Side-chain swaps in a minibinder against a Rhodobacterales WG repeat-containing protein

The starting design was an 89-residue minibinder, modelled with its strands lying against the strands and loops of a WG repeat-containing protein from Rhodobacterales. All structures and effects on binding described here were computed, and none was measured.

Target sequence: MALPPLAQAQDEPLFHCQFDNGKEVTLRTFEDGVSYVFGRPKTKPELFLTRTYDEIAVTPWNGVGRSIWEDLEFQNADVTYRIWGNFDRMTEAHEITGGILVERGEEDLARLECLPGTVIYTPFSFSDAYEAAGYCWDFDDSQWQEQCE

Starting binder sequence: MKELADAIANTTANKLAGVLLFEWQGKKMALDFDSENNASLLEQVDDGVYQAVDTDKFLEFLKDVADAGYEVDAEPLPDGINITVRKKQ

Predicted complex (target, then binder):
Amino acid sequence: MALPPLAQAQDEPLFHCQFDNGKEVTLRTFEDGVSYVFGRPKTKPELFLTRTYDEIAVTPWNGVGRSIWEDLEFQNADVTYRIWGNFDRMTEAHEITGGILVERGEEDLARLECLPGTVIYTPFSFSDAYEAAGYCWDFDDSQWQEQCE
Amino acid sequence: MKELADAIANTTANKLAGVLLFEWQGKKMALDFDSENNASLLEQVDDGVYQAVDTDKFLEFLKDVADAGYEVDAEPLPDGINITVRKKQ
């Protein structure tokens, strides 16, 4: 079994935004999953995580409503990080919003909303990353599966 | 090392923002670049959890890149190093 190949830097993140506390978050895909980098610009990361697609959960847009939205959720120890992206498809402005919710069990530890105008999020991109990795969403079971026939 | 050094050279030549994931000295490592060639070197400290190494360790890594036949220009910063890597002629 060969080791994973060297993952290369990419200019187009899966998700990025800045917060009013002076920090930013960037999610990038690599061959087996997603990297999560959080911290102040031009400094060493405060939190740097990698998770394989088996270790995260993407909730795809349900197909109804004003906005296209997705979230991506992962665990670090007993803490859940949920990153969400939202695209308003019903107005000419097509506002893009997003944020992070950090929880431990049912306790909200932090809620960060992206500063307007700083969000990089493409509608469907979270789901597209899963599909590109070979997964399909099973609407009946509300879960991703590895066979897409 | 040579495949990794080529990737770093390409990254710094094109000022790409992004992450390189690799192994060095038997540990899983990451290089995190911004769009101005500022970089942090990180090591895995738990499954999928990375922590930045200190400047001395980062310079040790850069010495290994240089020893592999690359020119390395490095400017230490408070929280990282600005680097440019080029293959020697």

Two stretches of binder backbone paired with the target. In the first strand, Val19 and Leu21 hydrogen-bonded to target Ala9 and Ala7, while Gly48 and the fourth-strand Tyr50 did the same with target Thr50 and Phe48. The binder's Val19, Ala30, Asp32, Leu42 and Tyr50 gathered around that phenylalanine, and its Glu36 formed a salt bridge with target Lys42. Each variant was made from the best design so far, the template.

The Y50E variant was predicted to lose much of its affinity. Tyr50 had rested against target Phe48 and Thr50, and with glutamate there the binder could no longer be placed reliably. Trading an aromatic ring for a charge probably removed packing and put a group that needs water into a largely nonpolar patch.

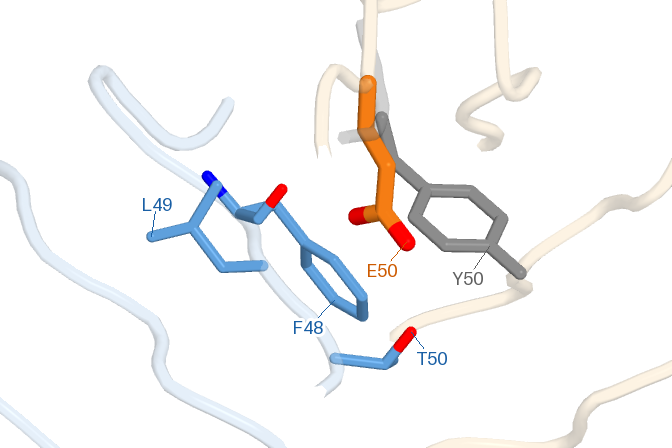
Y50E laid onto the earlier design's pose, with the old side chain gray, the new one orange, and target Phe48, Leu49 and Thr50 blue. Dashes in these pictures mark polar contacts in a single prediction; some don't hold up in repeat predictions, and the text doesn't count them.

The A30L mutant was expected to bind far less avidly than the template. Ala30, in the second strand, had set its methyl group against target Phe48, and leucine left the binding mode uncertain. A larger hydrophobic side chain helps only where there is space to fill, and here there was apparently none.

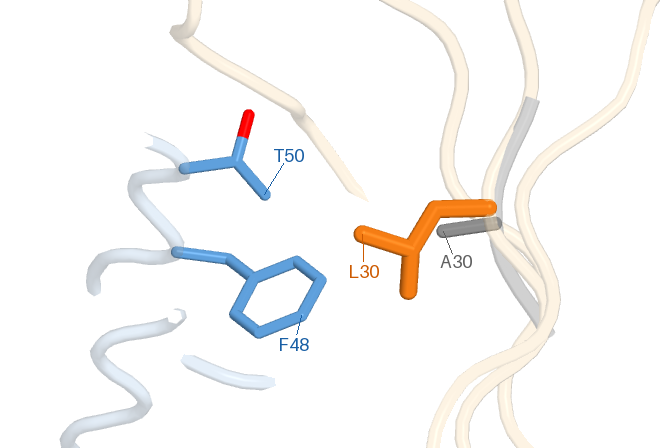
A30L beside target Phe48 and Thr50.

With A13S, predicted binding improved, and this variant became the template. Neither alanine nor serine at this site in the first helix kept up any contact with the target. Elsewhere, binder Val19 picked up packing against target Phe30, so the swap may have subtly adjusted how the binder sat, but the contacts offered no direct explanation.

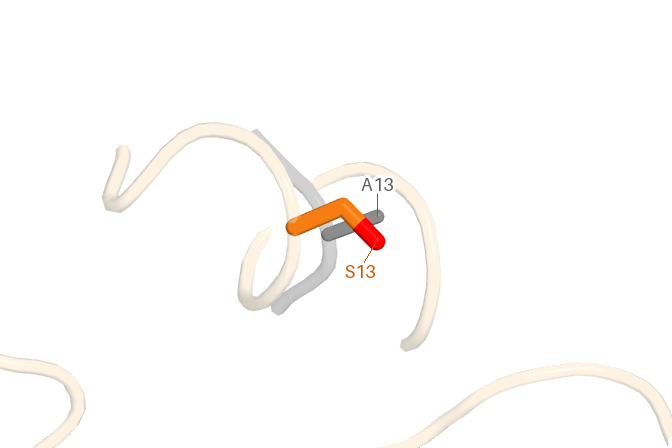
A13S, with no target residue near enough to be drawn.

The L21Q variant suffered a large loss of computed affinity. Leu21 had packed against target Ala7, Phe30, Phe48 and Thr50, whereas glutamine only grazed Leu6, Phe30 and Thr50. The first strand's backbone bonds to target Ala7 and Ala9 both disappeared, suggesting that the nonpolar side chain had helped hold the strand in place for pairing.

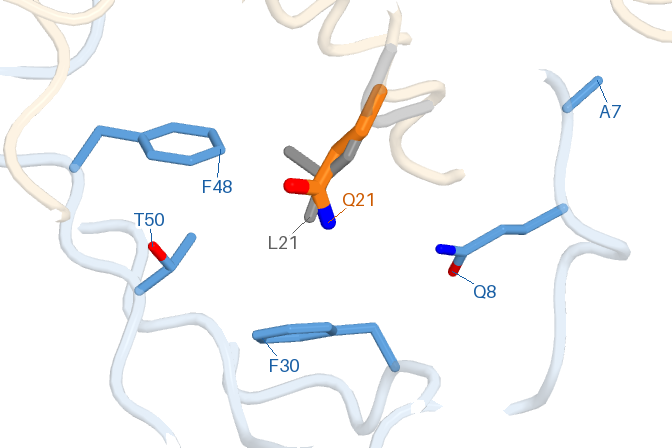
L21Q among target Ala7, Gln8, Phe30, Phe48 and Thr50.

The E36R mutant was predicted to hold the target far more weakly than the template did. This loop swap replaced the salt bridge to target Lys42 with two positive charges side by side, which presumably repelled each other. Binder Val19 also lost its backbone bond to target Ala9 and its contact with Phe30.

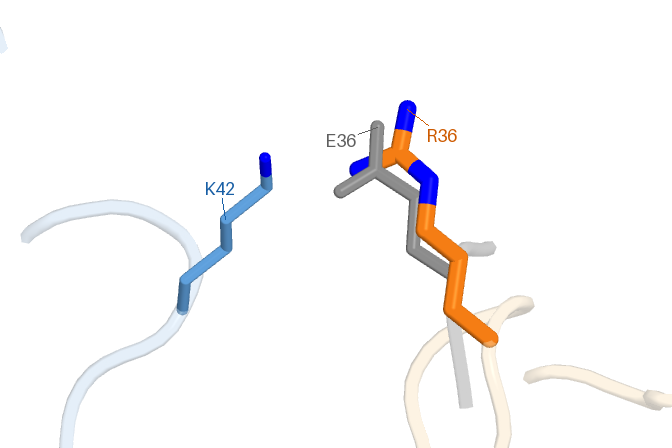
E36R next to target Lys42.

For E3D, modelled binding worsened. Glu3, in the first helix, had brushed target Pro4 and Leu6, and aspartate, with the same charge but one methylene fewer, made no lasting contact. Reach may have mattered, although so light a touch hardly explained why binder Val19 also let go of target Ala9 and Phe30.

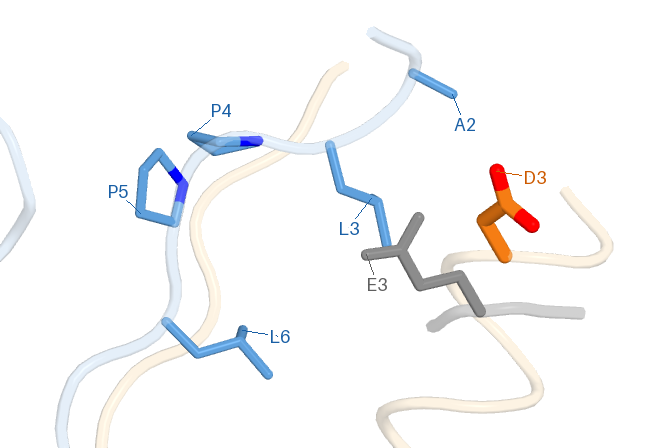
E3D alongside the target segment from Ala2 to Leu6.

The E36Q variant lost affinity in the prediction. Glutamine, similar to glutamate in size but neutral, kept only a glancing contact with target Lys42 in place of the salt bridge. Taken with the arginine result, this pointed to charge as the important property: removing the attraction was costly, and reversing it was costlier.

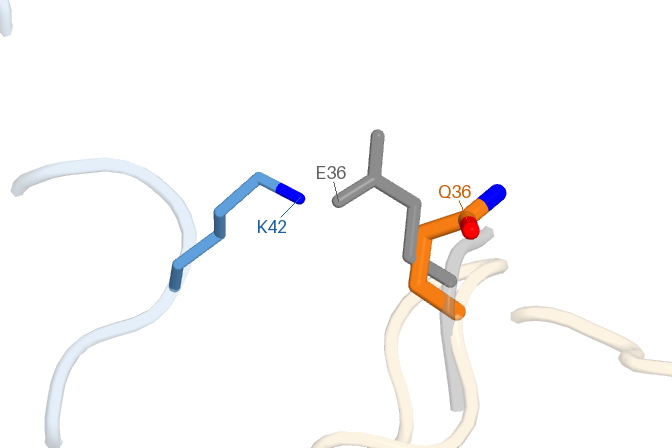
E36Q next to target Lys42.

The V53M mutant was expected to bind less tightly than the template. Val53, in the loop after the fourth strand, had lightly touched target Lys44, and the longer methionine found no regular partner. Binder Val19 again lost its hold on target Ala9 and Phe30, so the cost may have been indirect.

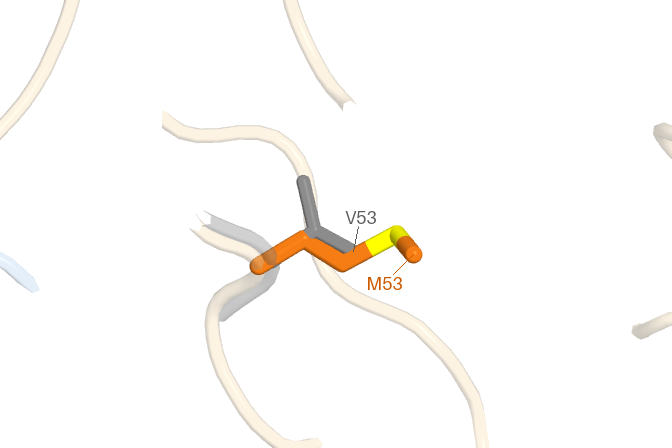
V53M, with no target residue within drawing range.

When V19I was tried, computed binding weakened. Isoleucine still lay against target Phe48 but lacked valine's contact with Phe30 and its backbone bond to Ala9. Both residues are hydrophobic and beta-branched, so the likeliest reading was a site too snug for one more carbon.

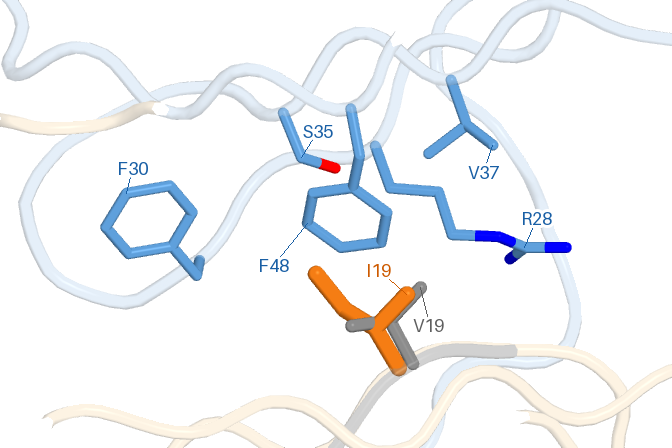
V19I among target Arg28, Phe30, Ser35, Val37 and Phe48.

The E3Y variant gave up predicted affinity. Where glutamate had skimmed target Pro4 and Leu6, tyrosine skimmed only Pro4, and binder Leu21 came away from target Phe48. Aromatic rings often stack well on proline, but this one gained no firm packing. Both replacements for Glu3 lost the touch on target Leu6, a possible common cause.

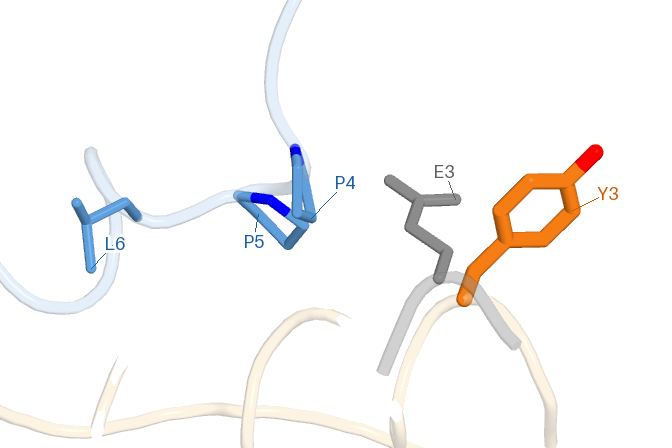
E3Y near target Pro4, Pro5 and Leu6.

The V53T mutant was modelled as binding much less avidly than the template. Valine's faint contact with target Lys44 became a hydrogen bond involving the backbone, yet the binder's first strand lost its bond to target Ala9 and some packing on Phe30 and Phe48. Methionine had brought the same losses, so valine may have supported the binder's local shape. The contacts did not explain why threonine fared worse.

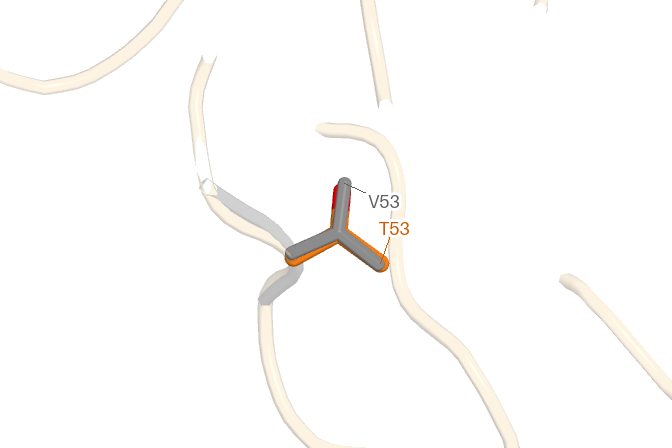
V53T, with no target residue close enough to appear.

With A52D, predicted binding fell sharply. Ala52, in the fourth strand, had sat against target Lys44, and the variant had no dependable position on the target. An aspartate near a lysine can look attractive, but much of lysine is hydrocarbon, and this spot probably lacked the room or the water for a carboxylate.

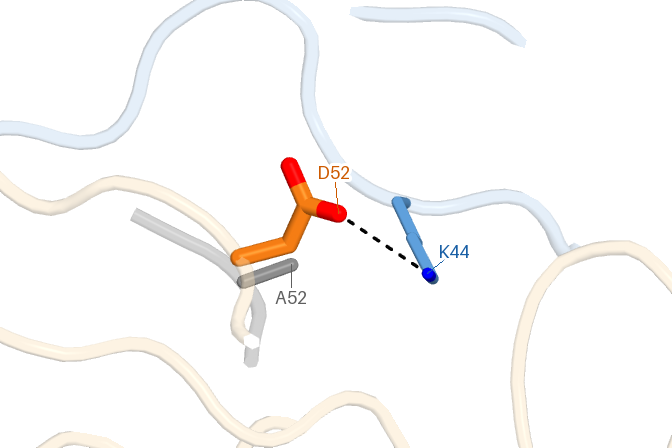
A52D beside target Lys44.

The L16Q variant gained predicted affinity and became the template, with A13S carried along. Leu16, in the loop before the first strand, had scarcely reached target Asp11, whereas glutamine settled against it, and binder Leu20 added packing on target Leu6. A polar amide is plausibly a better neighbour for a carboxylate than leucine is, though no hydrogen bond between them was evident.

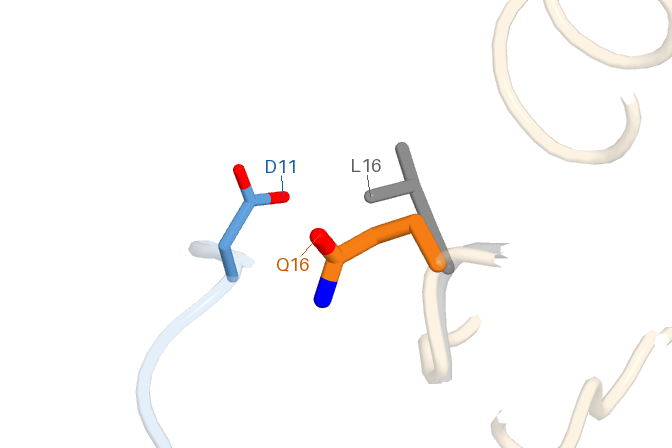
L16Q beside target Asp11.

The L21Y mutant was expected to bind far more weakly than this new template. Tyrosine kept leucine's contacts with target Phe30 and Thr50 and also reached Phe48, but the backbone bonds to Ala7 and Ala9 were lost, as was binder Leu20's packing on target Gln8. The larger ring seemed to fit only at the expense of strand pairing.

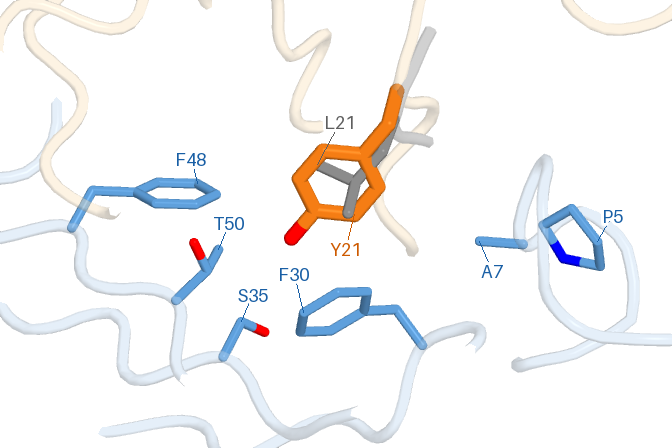
L21Y among target Pro5, Ala7, Phe30, Ser35, Phe48 and Thr50.

For L42F, computed binding worsened greatly. Phenylalanine in the third strand touched target Pro45 and Phe48 just as leucine had, but binder Asp32 lost contact with Phe48, and binder Val19 now met target Arg28. The extra bulk had probably disturbed the fit of its neighbours.

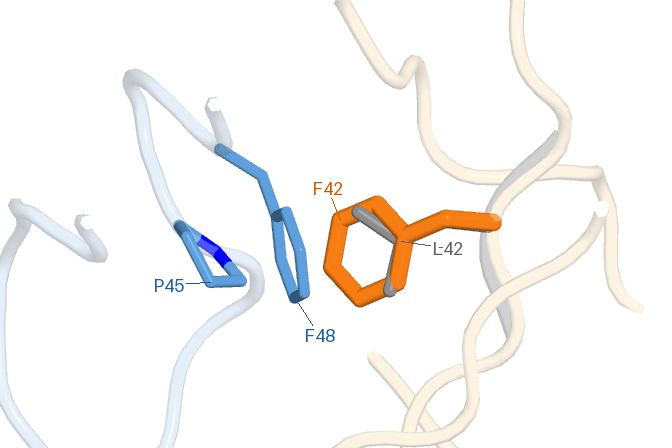
L42F beside target Pro45 and Phe48.

The A17P variant kept roughly the same predicted affinity and was not carried forward. Ala17 had been marginally in touch with target Asp11 and Arg28, and proline retained only the light contact with Arg28. This peripheral loop position apparently tolerated a more constrained backbone without profiting from it.

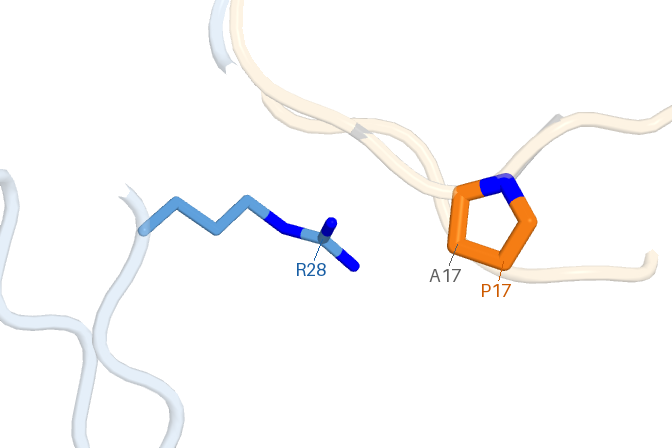
A17P near target Arg28.

The D79Q mutant was expected to bind about as well as the template, which stayed unchanged. Asp79, in a binder loop, had leaned on target Thr43 and made a backbone bond to Lys44. Glutamine lost that bond but packed against both Lys42 and Thr43, which may have been an even exchange.

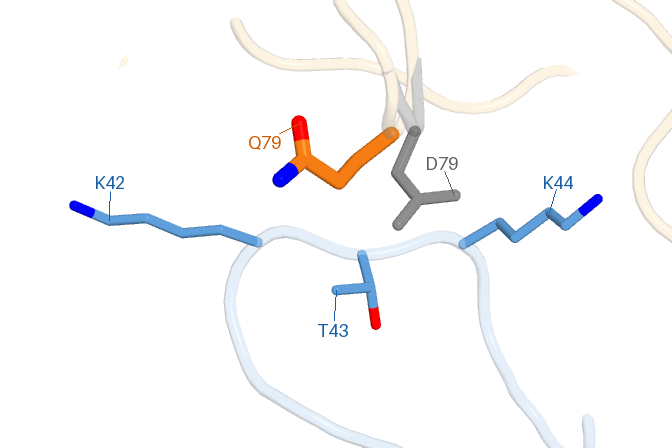
D79Q alongside target Lys42, Thr43 and Lys44.

The best design overall carried A13S and L16Q, and its predicted binding was far better than that of the start, with a confidently modelled interface.

Final binder sequence: MKELADAIANTTSNKQAGVLLFEWQGKKMALDFDSENNASLLEQVDDGVYQAVDTDKFLEFLKDVADAGYEVDAEPLPDGINITVRKKQ

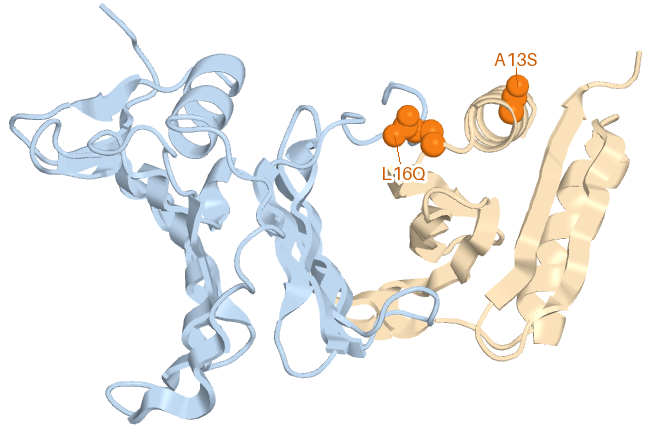
The whole final complex, with the target pale blue, the binder pale orange, and the side chains changed by A13S and L16Q as orange spheres.

Against this target, the predictions favored a binder that paired its backbone with target Ala7, Ala9, Phe48 and Thr50 and fitted closely around Phe48 and Phe30. On the binder, that meant compact valine at 19, leucine at 21 and 42, an aromatic tyrosine at 50, and small alanines at 30 and 52. Around that core they favored a negative charge at 36 facing target Lys42 and a polar glutamine at 16 beside target Asp11, along with Ser13, Glu3 and Val53 in the binder for less obvious reasons. Binder positions 17 and 79 each tolerated the one swap tried. The changes to avoid, by these predictions, were extra bulk at 19, 21, 30 or 42, a polar side chain at 21, an acidic one at 50 or 52, and loss or reversal of the charge at 36.